# Fitting a minibinder to a melon RICESLEEPER-like protein

How does a small helical protein cover a greasy surface while accommodating the polar groups around it? That is the problem posed by this site on zinc finger BED domain-containing protein RICESLEEPER 2-like isoform X1 from Cucumis melo, where leucines and aromatic rings lie among asparagines, serines and charged side chains.

The target sequence, possibly a single domain, is: MLNLIVSDALKDLYVSIIRIRNAVKYVRSSPARLQIFKDFAKEDKMSTKNCLRMDVPTRWNSTFTMLDGAIKCQKTFERLEEHDPSYLPKDDIPTTEDWDNAKVFVKFLKTFSERHSFVLRIGFSLNLWMT

The starting binder, with 69 residues and three helices, is: SSLEAALQAVAEVYLEQGGDDPDEFFEFVFKLIRFVPERDDDDDDDDDEDEEEEEELERFLRAILRRAR

Backbone model:
Amino acid sequence: MLNLIVSDALKDLYVSIIRIRNAVKYVRSSPARLQIFKDFAKEDKMSTKNCLRMDVPTRWNSTFTMLDGAIKCQKTFERLEEHDPSYLPKDDIPTTEDWDNAKVFVKFLKTFSERHSFVLRIGFSLNLWMT
Amino acid sequence: SSLEAALQAVAEVYLEQGGDDPDEFFEFVFKLIRFVPERDDDDDDDDDEDEEEEEELERFLRAILRRAR
Repeated sequence: MLNLIVSDALKDLYVSIIRIRNAVKYVRSSPARLQIFKDFAKEDKMSTKNCLRMDVPTRWNSTFTMLDGAIKCQKTFERLEEHDPSYLPKDDIPTTEDWDNAKVFVKFLKTFSERHSFVLRIGFSLNLWMT
Repeated sequence: SSLEAALQAVAEVYLEQGGDDPDEFFEFVFKLIRFVPERDDDDDDDDDEDEEEEEELERFLRAILRRAR
């Protein structure tokens, strides 16, 4: 039971990433859908720049960029769902939990990168001077 | 939340094993996330290169689960 908590949390994260990717792909799949998305974002005074970047699933940088961008437009994705009854199949629509999972993951990656990027930068400089 | 705890455990195991590269860590995390769902799939992937990677990921996952106890 307890041994599955970590495994289940990682599975849930993976599913959340897939659902958000599908939402981005849906909006990008036609000019009409893209225009509707832009119109909703404009009403909310949100920029759509970088909200709709697709990832290459085997390249972590592209997936991180996709998630970070999509999160910024979460409200716009949610409005599109409300106004489009033929949106993604129900099981493929990102839930509030899915968006929360994505936010936790993106924040975790940023925090880890900032801490270790600082350490690597200092260590690199020290190695150049000390060798 | 349980996702935060899971991610922290992954980072701690990675650092304990001498990991020190954020880009390597991120790549490993994404491989691990994909690996966990695939453990339930009985697919016929017989690639030897994947077998070595899967064994390494399995050892990491077991170390993470041991810490989560």

All structures and shifts in binding described here come from computation, and none is measured. Each mutant carries changes to the binder, made on the best design so far, and replaces that design only if it is predicted to bind better.

## 1. What does P37->A do in the second helix?

Prediction: Computed binding goes up, and the change is kept. Alanine rests against target K11 and Y14, as proline does, while binder I33 gains contact with target L10. Alanine restores a backbone NH and suits a helix better than proline, which may help this stretch settle.

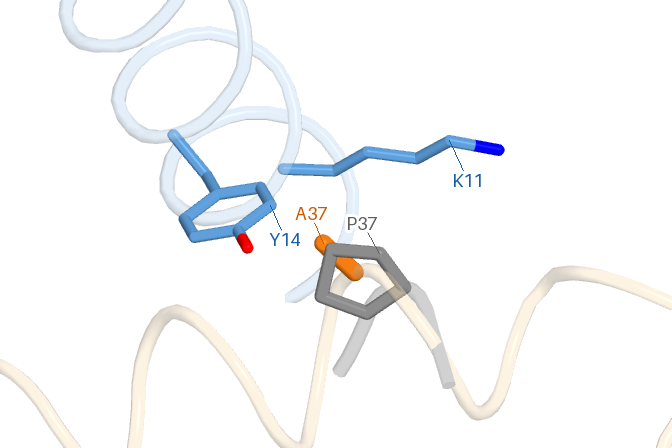
Binder change P37->A beside target K11 and Y14, with the old side chain gray, the new one orange and target residues blue. Each close-up shows one of several predicted models, with close polar atoms joined by dashes; only those that persist from model to model count as bonds in the text.

## 2. How do A37->L and D40->R fare together?

Prediction: The mutant is a poorer predicted binder. Leucine reaches the same target residues as alanine, K11 and Y14. In the binder's loop, arginine trades aspartate's unfavorable closeness to target D8 for a like-charge encounter with target K11. Either added bulk or repulsion could be responsible.

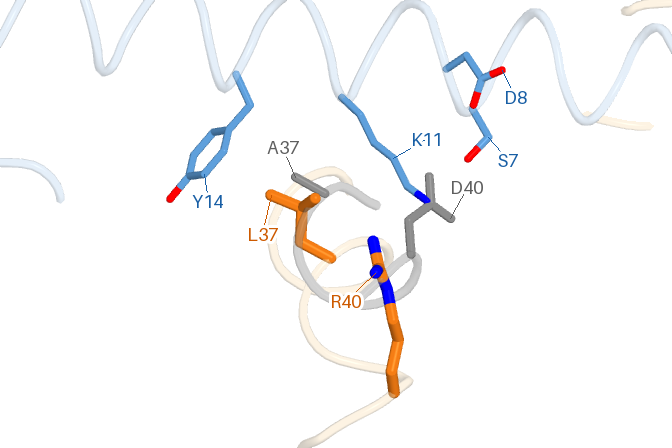
Binder changes A37->L and D40->R near target D8, K11 and Y14.

## 3. What follows from F26->L in the second helix?

Prediction: Predicted affinity holds steady. Leucine retains phenylalanine's contacts with target W60 and L109, and touches target N61 in place of S113. An aliphatic side chain apparently fills this space about as well as a ring.

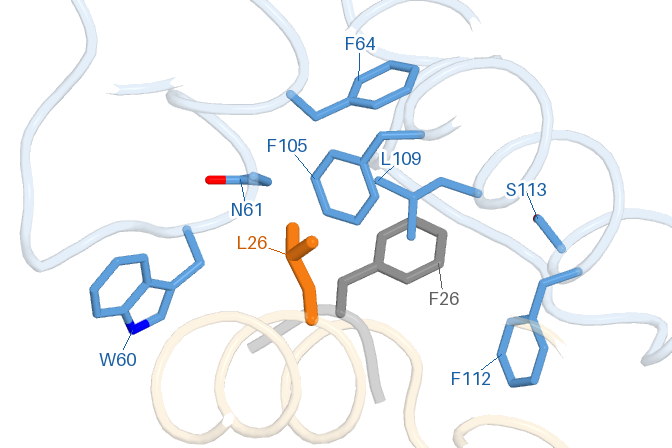
Binder change F26->L among target W60, N61, L109 and S113.

## 4. What if F25->D accompanies F26->L?

Prediction: Computed binding goes down. Binder F25 lies against target F108 and F112, whereas aspartate reaches only F112. Because F26->L alone is neutral, the likely cause is replacing a ring with a charge that is costly to bury among phenylalanines.

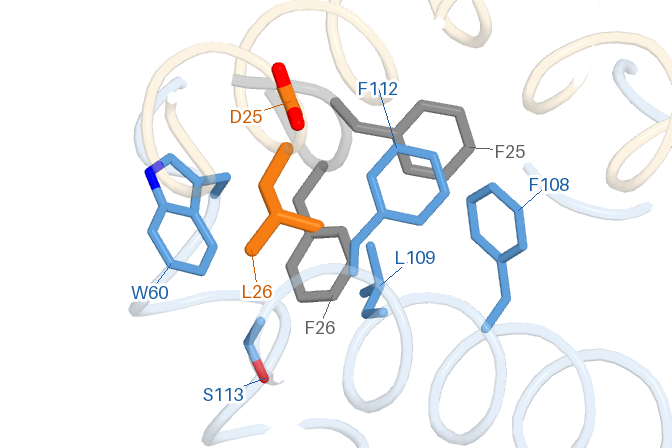
Binder changes F25->D and F26->L near target W60, F108, L109 and F112.

## 5. What comes of L15->D with E38->H?

Prediction: The mutant is about an equal predicted binder. In the first helix, L15 touches target F112 and H116, and aspartate instead hydrogen-bonds to H116. In the second, histidine leans on target Y14, which glutamate only grazes. Gains and losses may cancel.

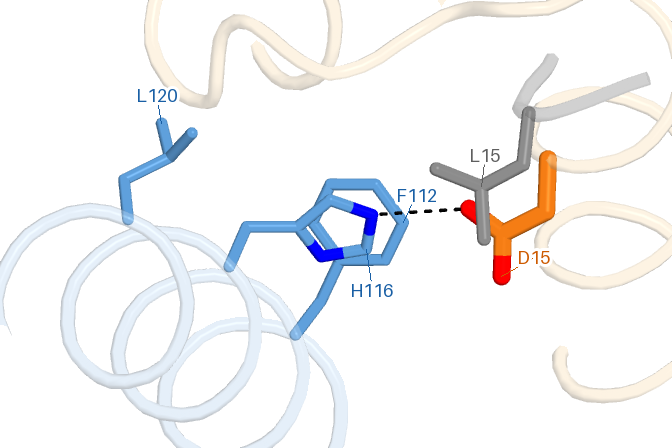
Binder change L15->D beside target F112 and H116.

## 6. How does F26->L combine with V36->D?

Prediction: Predicted affinity decreases. Binder L26 still meets target W60 and L109. Further along that helix, valine sits against target S7 and L10, while aspartate hydrogen-bonds to S7 and leaves L10. With F26->L neutral alone, the new bond probably fails to repay the lost packing and the cost of drawing a charge out of water.

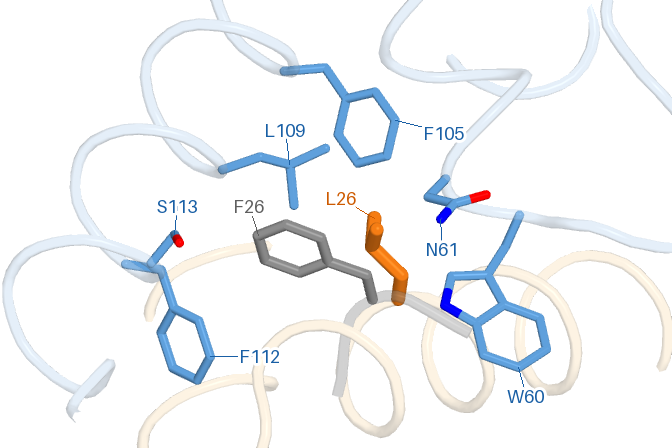
Binder change F26->L near target W60 and L109.

## 7. Does D41->Q in the loop matter?

Prediction: Computed binding stays level. Aspartate only brushes target K11, and glutamine finds no lasting partner, so there seems to be little interaction to lose.

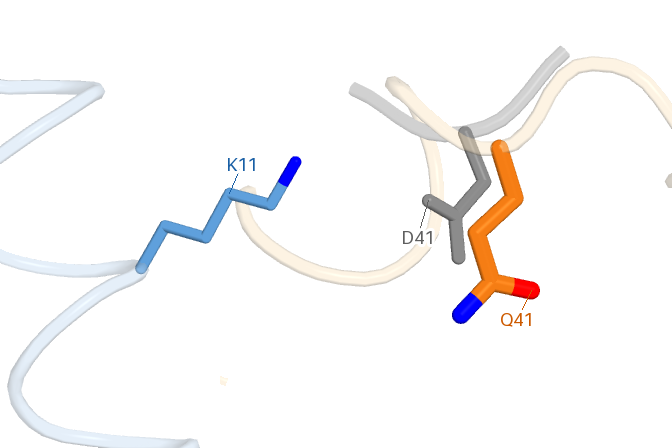
Binder change D41->Q near target K11.

## 8. What happens with D23->F and L65->I?

Prediction: Predicted affinity is essentially unchanged. In the second helix, D23 touches target W60, but phenylalanine makes no stable contact. In the third, isoleucine keeps leucine's contact with target N3 and loses target V6. Neither replacement finds new surface to cover.

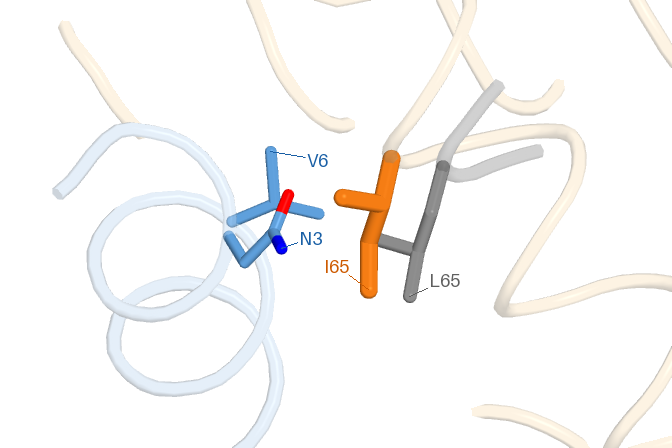
Binder change L65->I beside target N3 and V6.

## 9. What is the effect of D40->A in the loop?

Prediction: Computed binding hardly moves. Alanine removes the like charge near target D8 but also gives up most of the contact with target K11. These effects may offset each other, or both may be minor.

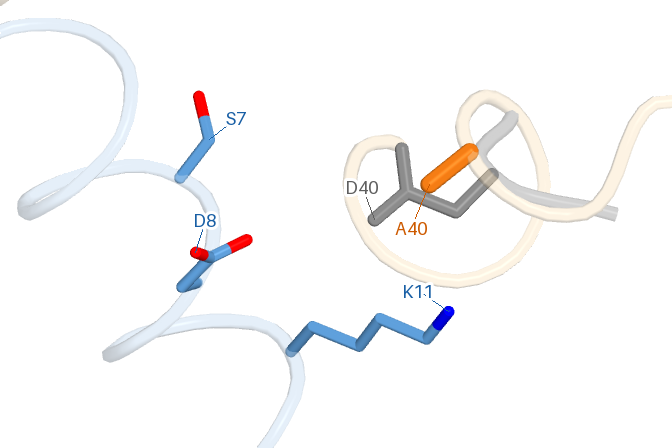
Binder change D40->A near target D8 and K11.

## 10. How does L3->V affect the first helix?

Prediction: This is a comparable predicted binder. Valine keeps target A9 and L13 but falls short of target N101 and V104, which leucine reaches. Binder L7 picks up target L13, perhaps compensating.

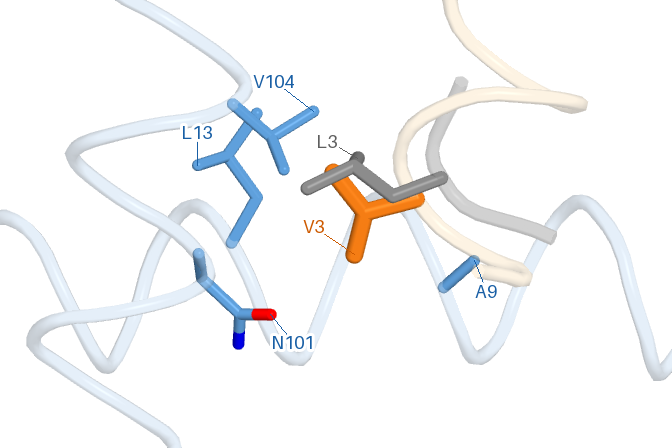
Binder change L3->V among target A9, L13, N101 and V104.

## 11. What does L65->E do in the third helix?

Prediction: Predicted affinity increases, and this mutant becomes the best design so far. Leucine lies against target N3 and V6. Glutamate loses V6 but stays against N3 and hydrogen-bonds to it. This edge near the target's amino terminus seems to reward a hydrogen-bond acceptor, which neither leucine nor isoleucine supplies.

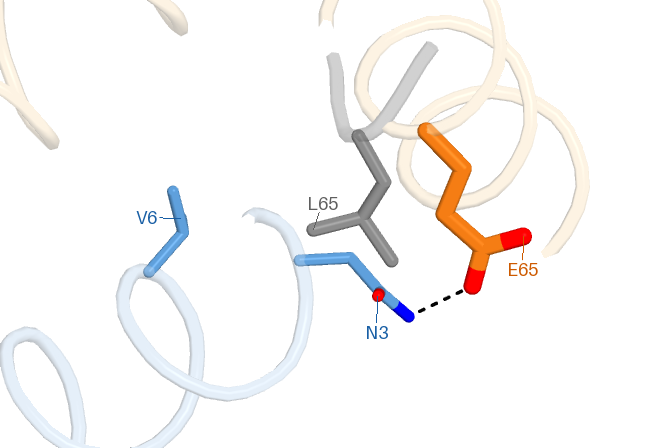
Binder change L65->E beside target N3 and V6.

## 12. What about F26->L with R69->Q?

Prediction: Computed binding goes up, so both changes carry forward. Leucine keeps target W60 and L109, adds N61, and releases F112 and S113. At the binder's tail, arginine has no steady partner, whereas glutamine touches target L2 and N3 and hydrogen-bonds to both the backbone and side chain of N3. Those bonds are a plausible source of the gain, given the earlier neutrality of F26->L, but R69->Q is not tested alone.

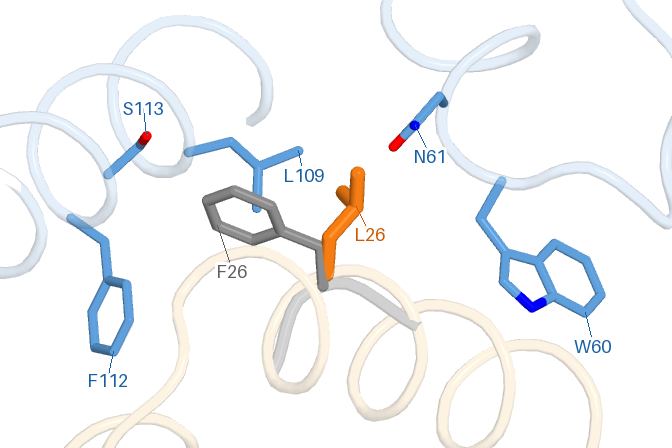
Binder change F26->L among target W60, N61, L109, F112 and S113.

## 13. What do A5->R and D48->R bring?

Prediction: The mutant is a better predicted binder, and both changes stay. Neither original residue has a regular target contact. R5, in the first helix, only skims target I5, and R48, in the third, remains out of contact. Binder F25 gains target L109, while binder L32 and V36 lose target L10. These contacts do not clearly explain the result.

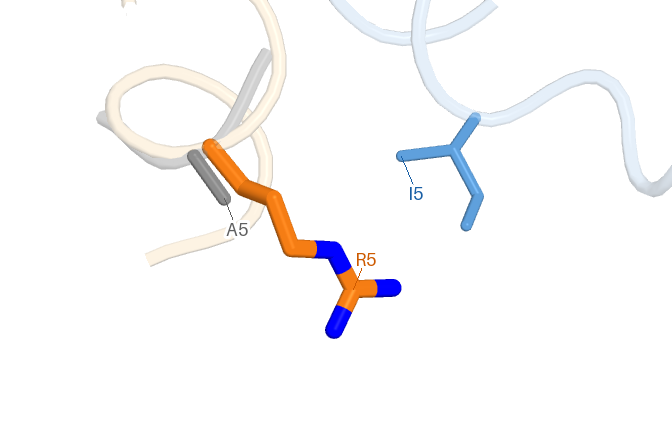
Binder change A5->R near target I5.

## 14. How does F25->W fare?

Prediction: Predicted affinity decreases. Binder F25 now nestles among target F108, L109 and F112. Tryptophan keeps both aromatic partners but misses L109, suggesting that its larger ring fits this space less well.

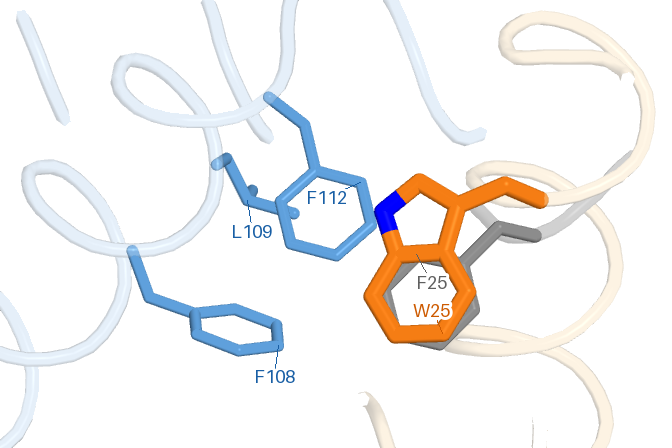
Binder change F25->W among target F108, L109 and F112.

## 15. What results from F25->L with V36->S?

Prediction: Computed binding goes down. Leucine touches target F108 and F112 but lacks phenylalanine's contact with L109. Serine keeps target S7 and loses valine's contact with target K11. Both shrink the nonpolar surface, and either could account for the drop.

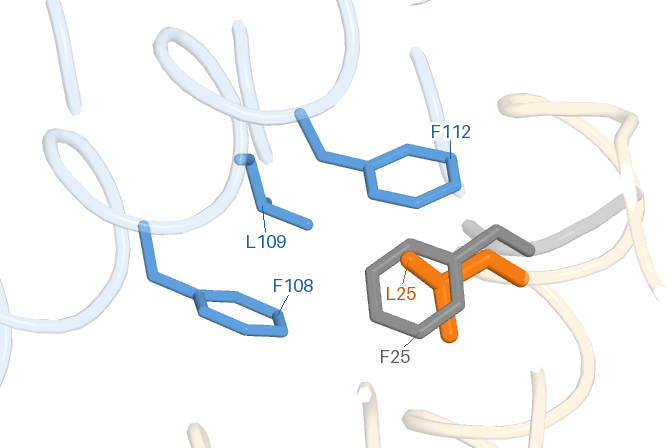
Binder change F25->L among target F108, L109 and F112.

## 16. And F25->I with R34->I?

Prediction: A poorer predicted binder results. Of phenylalanine's three target partners, I25 retains only F112. Further along the second helix, arginine lies against target W60, and isoleucine loses that contact. Either loss may contribute.

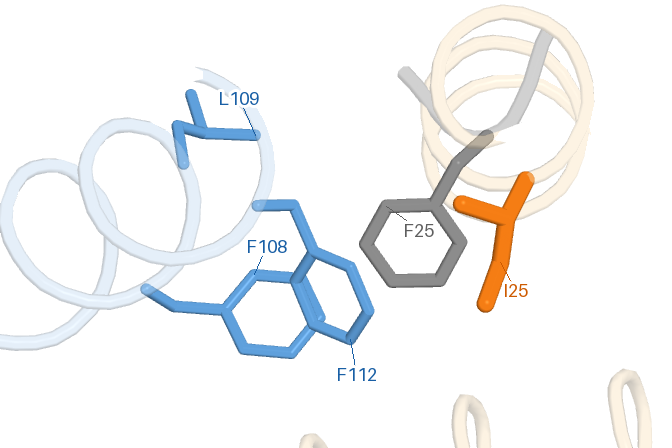
Binder change F25->I near target F108, L109 and F112.

## 17. What does R34->Q do alone?

Prediction: Predicted affinity stays about the same. Glutamine scarcely reaches target W60, so arginine's contact there appears dispensable. That points toward position 25 as the likelier cause of the previous mutant's decline.

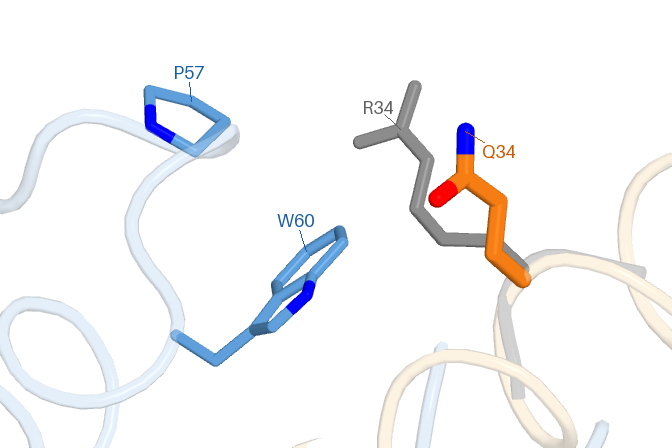
Binder change R34->Q near target P57 and W60.

## 18. What follows from L32->F in the second helix?

Prediction: Computed binding goes down sharply. Phenylalanine presses against target L10, which leucine only grazes. Meanwhile binder F25 loses target L109, binder V36 loses target K11, and binder I64 loses target V6. Despite some new contacts, the ring may wedge the surrounding interface out of place.

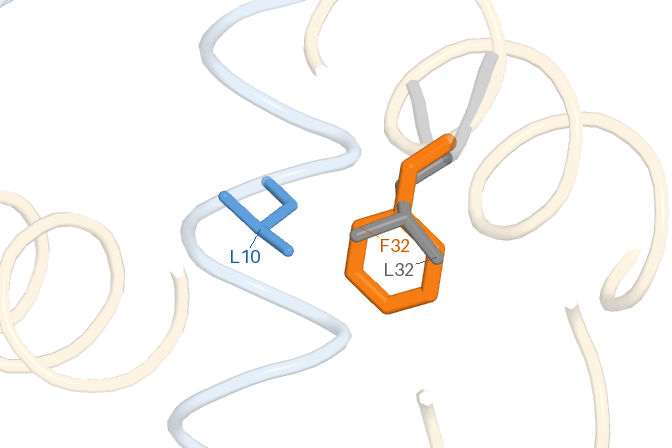
Binder change L32->F beside target L10.

## 19. How do D21->F and I33->E fare together?

Prediction: The mutant is a far poorer predicted binder. Loop residue D21 has no steady partner, while phenylalanine reaches target L109, F112 and S113. In the second helix, I33 lies against target L10 and Y14, and glutamate swaps Y14 for K11. The whole binder shifts, and binder L26 loses target N61 and L109. A charge in a nonpolar seat or an intruding ring could be the cause.

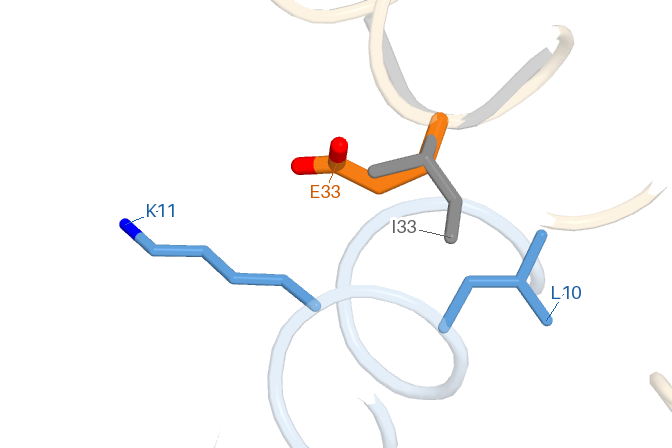
Binder change I33->E near target L10 and K11, with the old binder laid onto the new pose.

## What does this target want from a binder?

The best design overall is mutant 13, carrying A5->R, F26->L, P37->A, D48->R, L65->E and R69->Q. Its predicted affinity is far above the starting binder's, and its interface is modelled with confidence.

Its sequence is: SSLERALQAVAEVYLEQGGDDPDEFLEFVFKLIRFVAERDDDDDDDDREDEEEEEELERFLRAIERRAQ

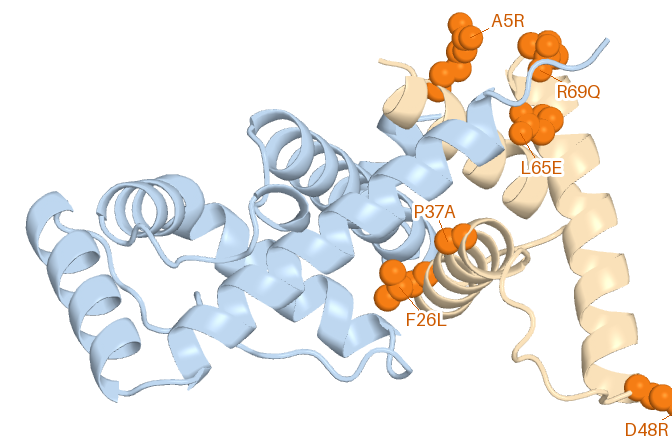
The final complex, with the target pale blue, the binder pale orange and side chains that differ from the start as orange spheres.

The predictions favor a closely fitted nonpolar center. Binder F25 sits among target F108, L109 and F112, and every mutant replacing it fares worse. Binder L7, A11, V29 and F30 cover the target's aromatic residues too, though none is varied. Position 26 accepts leucine or phenylalanine beside target W60. Along the helix bearing target L10, K11 and Y14, the favored binder residues are nonpolar I33 and V36 and a small, helix-friendly A37.

At the target's amino terminus, the predictions favor hydrogen-bonding partners. In the final model, binder E65 bonds to the backbone of target I5, V6 and S7 and to the S7 side chain, while binder Q69 bonds to the backbone of target N3. Binder positions 3, 34, 40 and 41 tolerate some variation.

The predictions argue against extra bulk at binder positions 25 and 32 and, less conclusively because those changes come in pairs, against acids at 25, 33 and 36 or leucine at 37 with arginine at 40.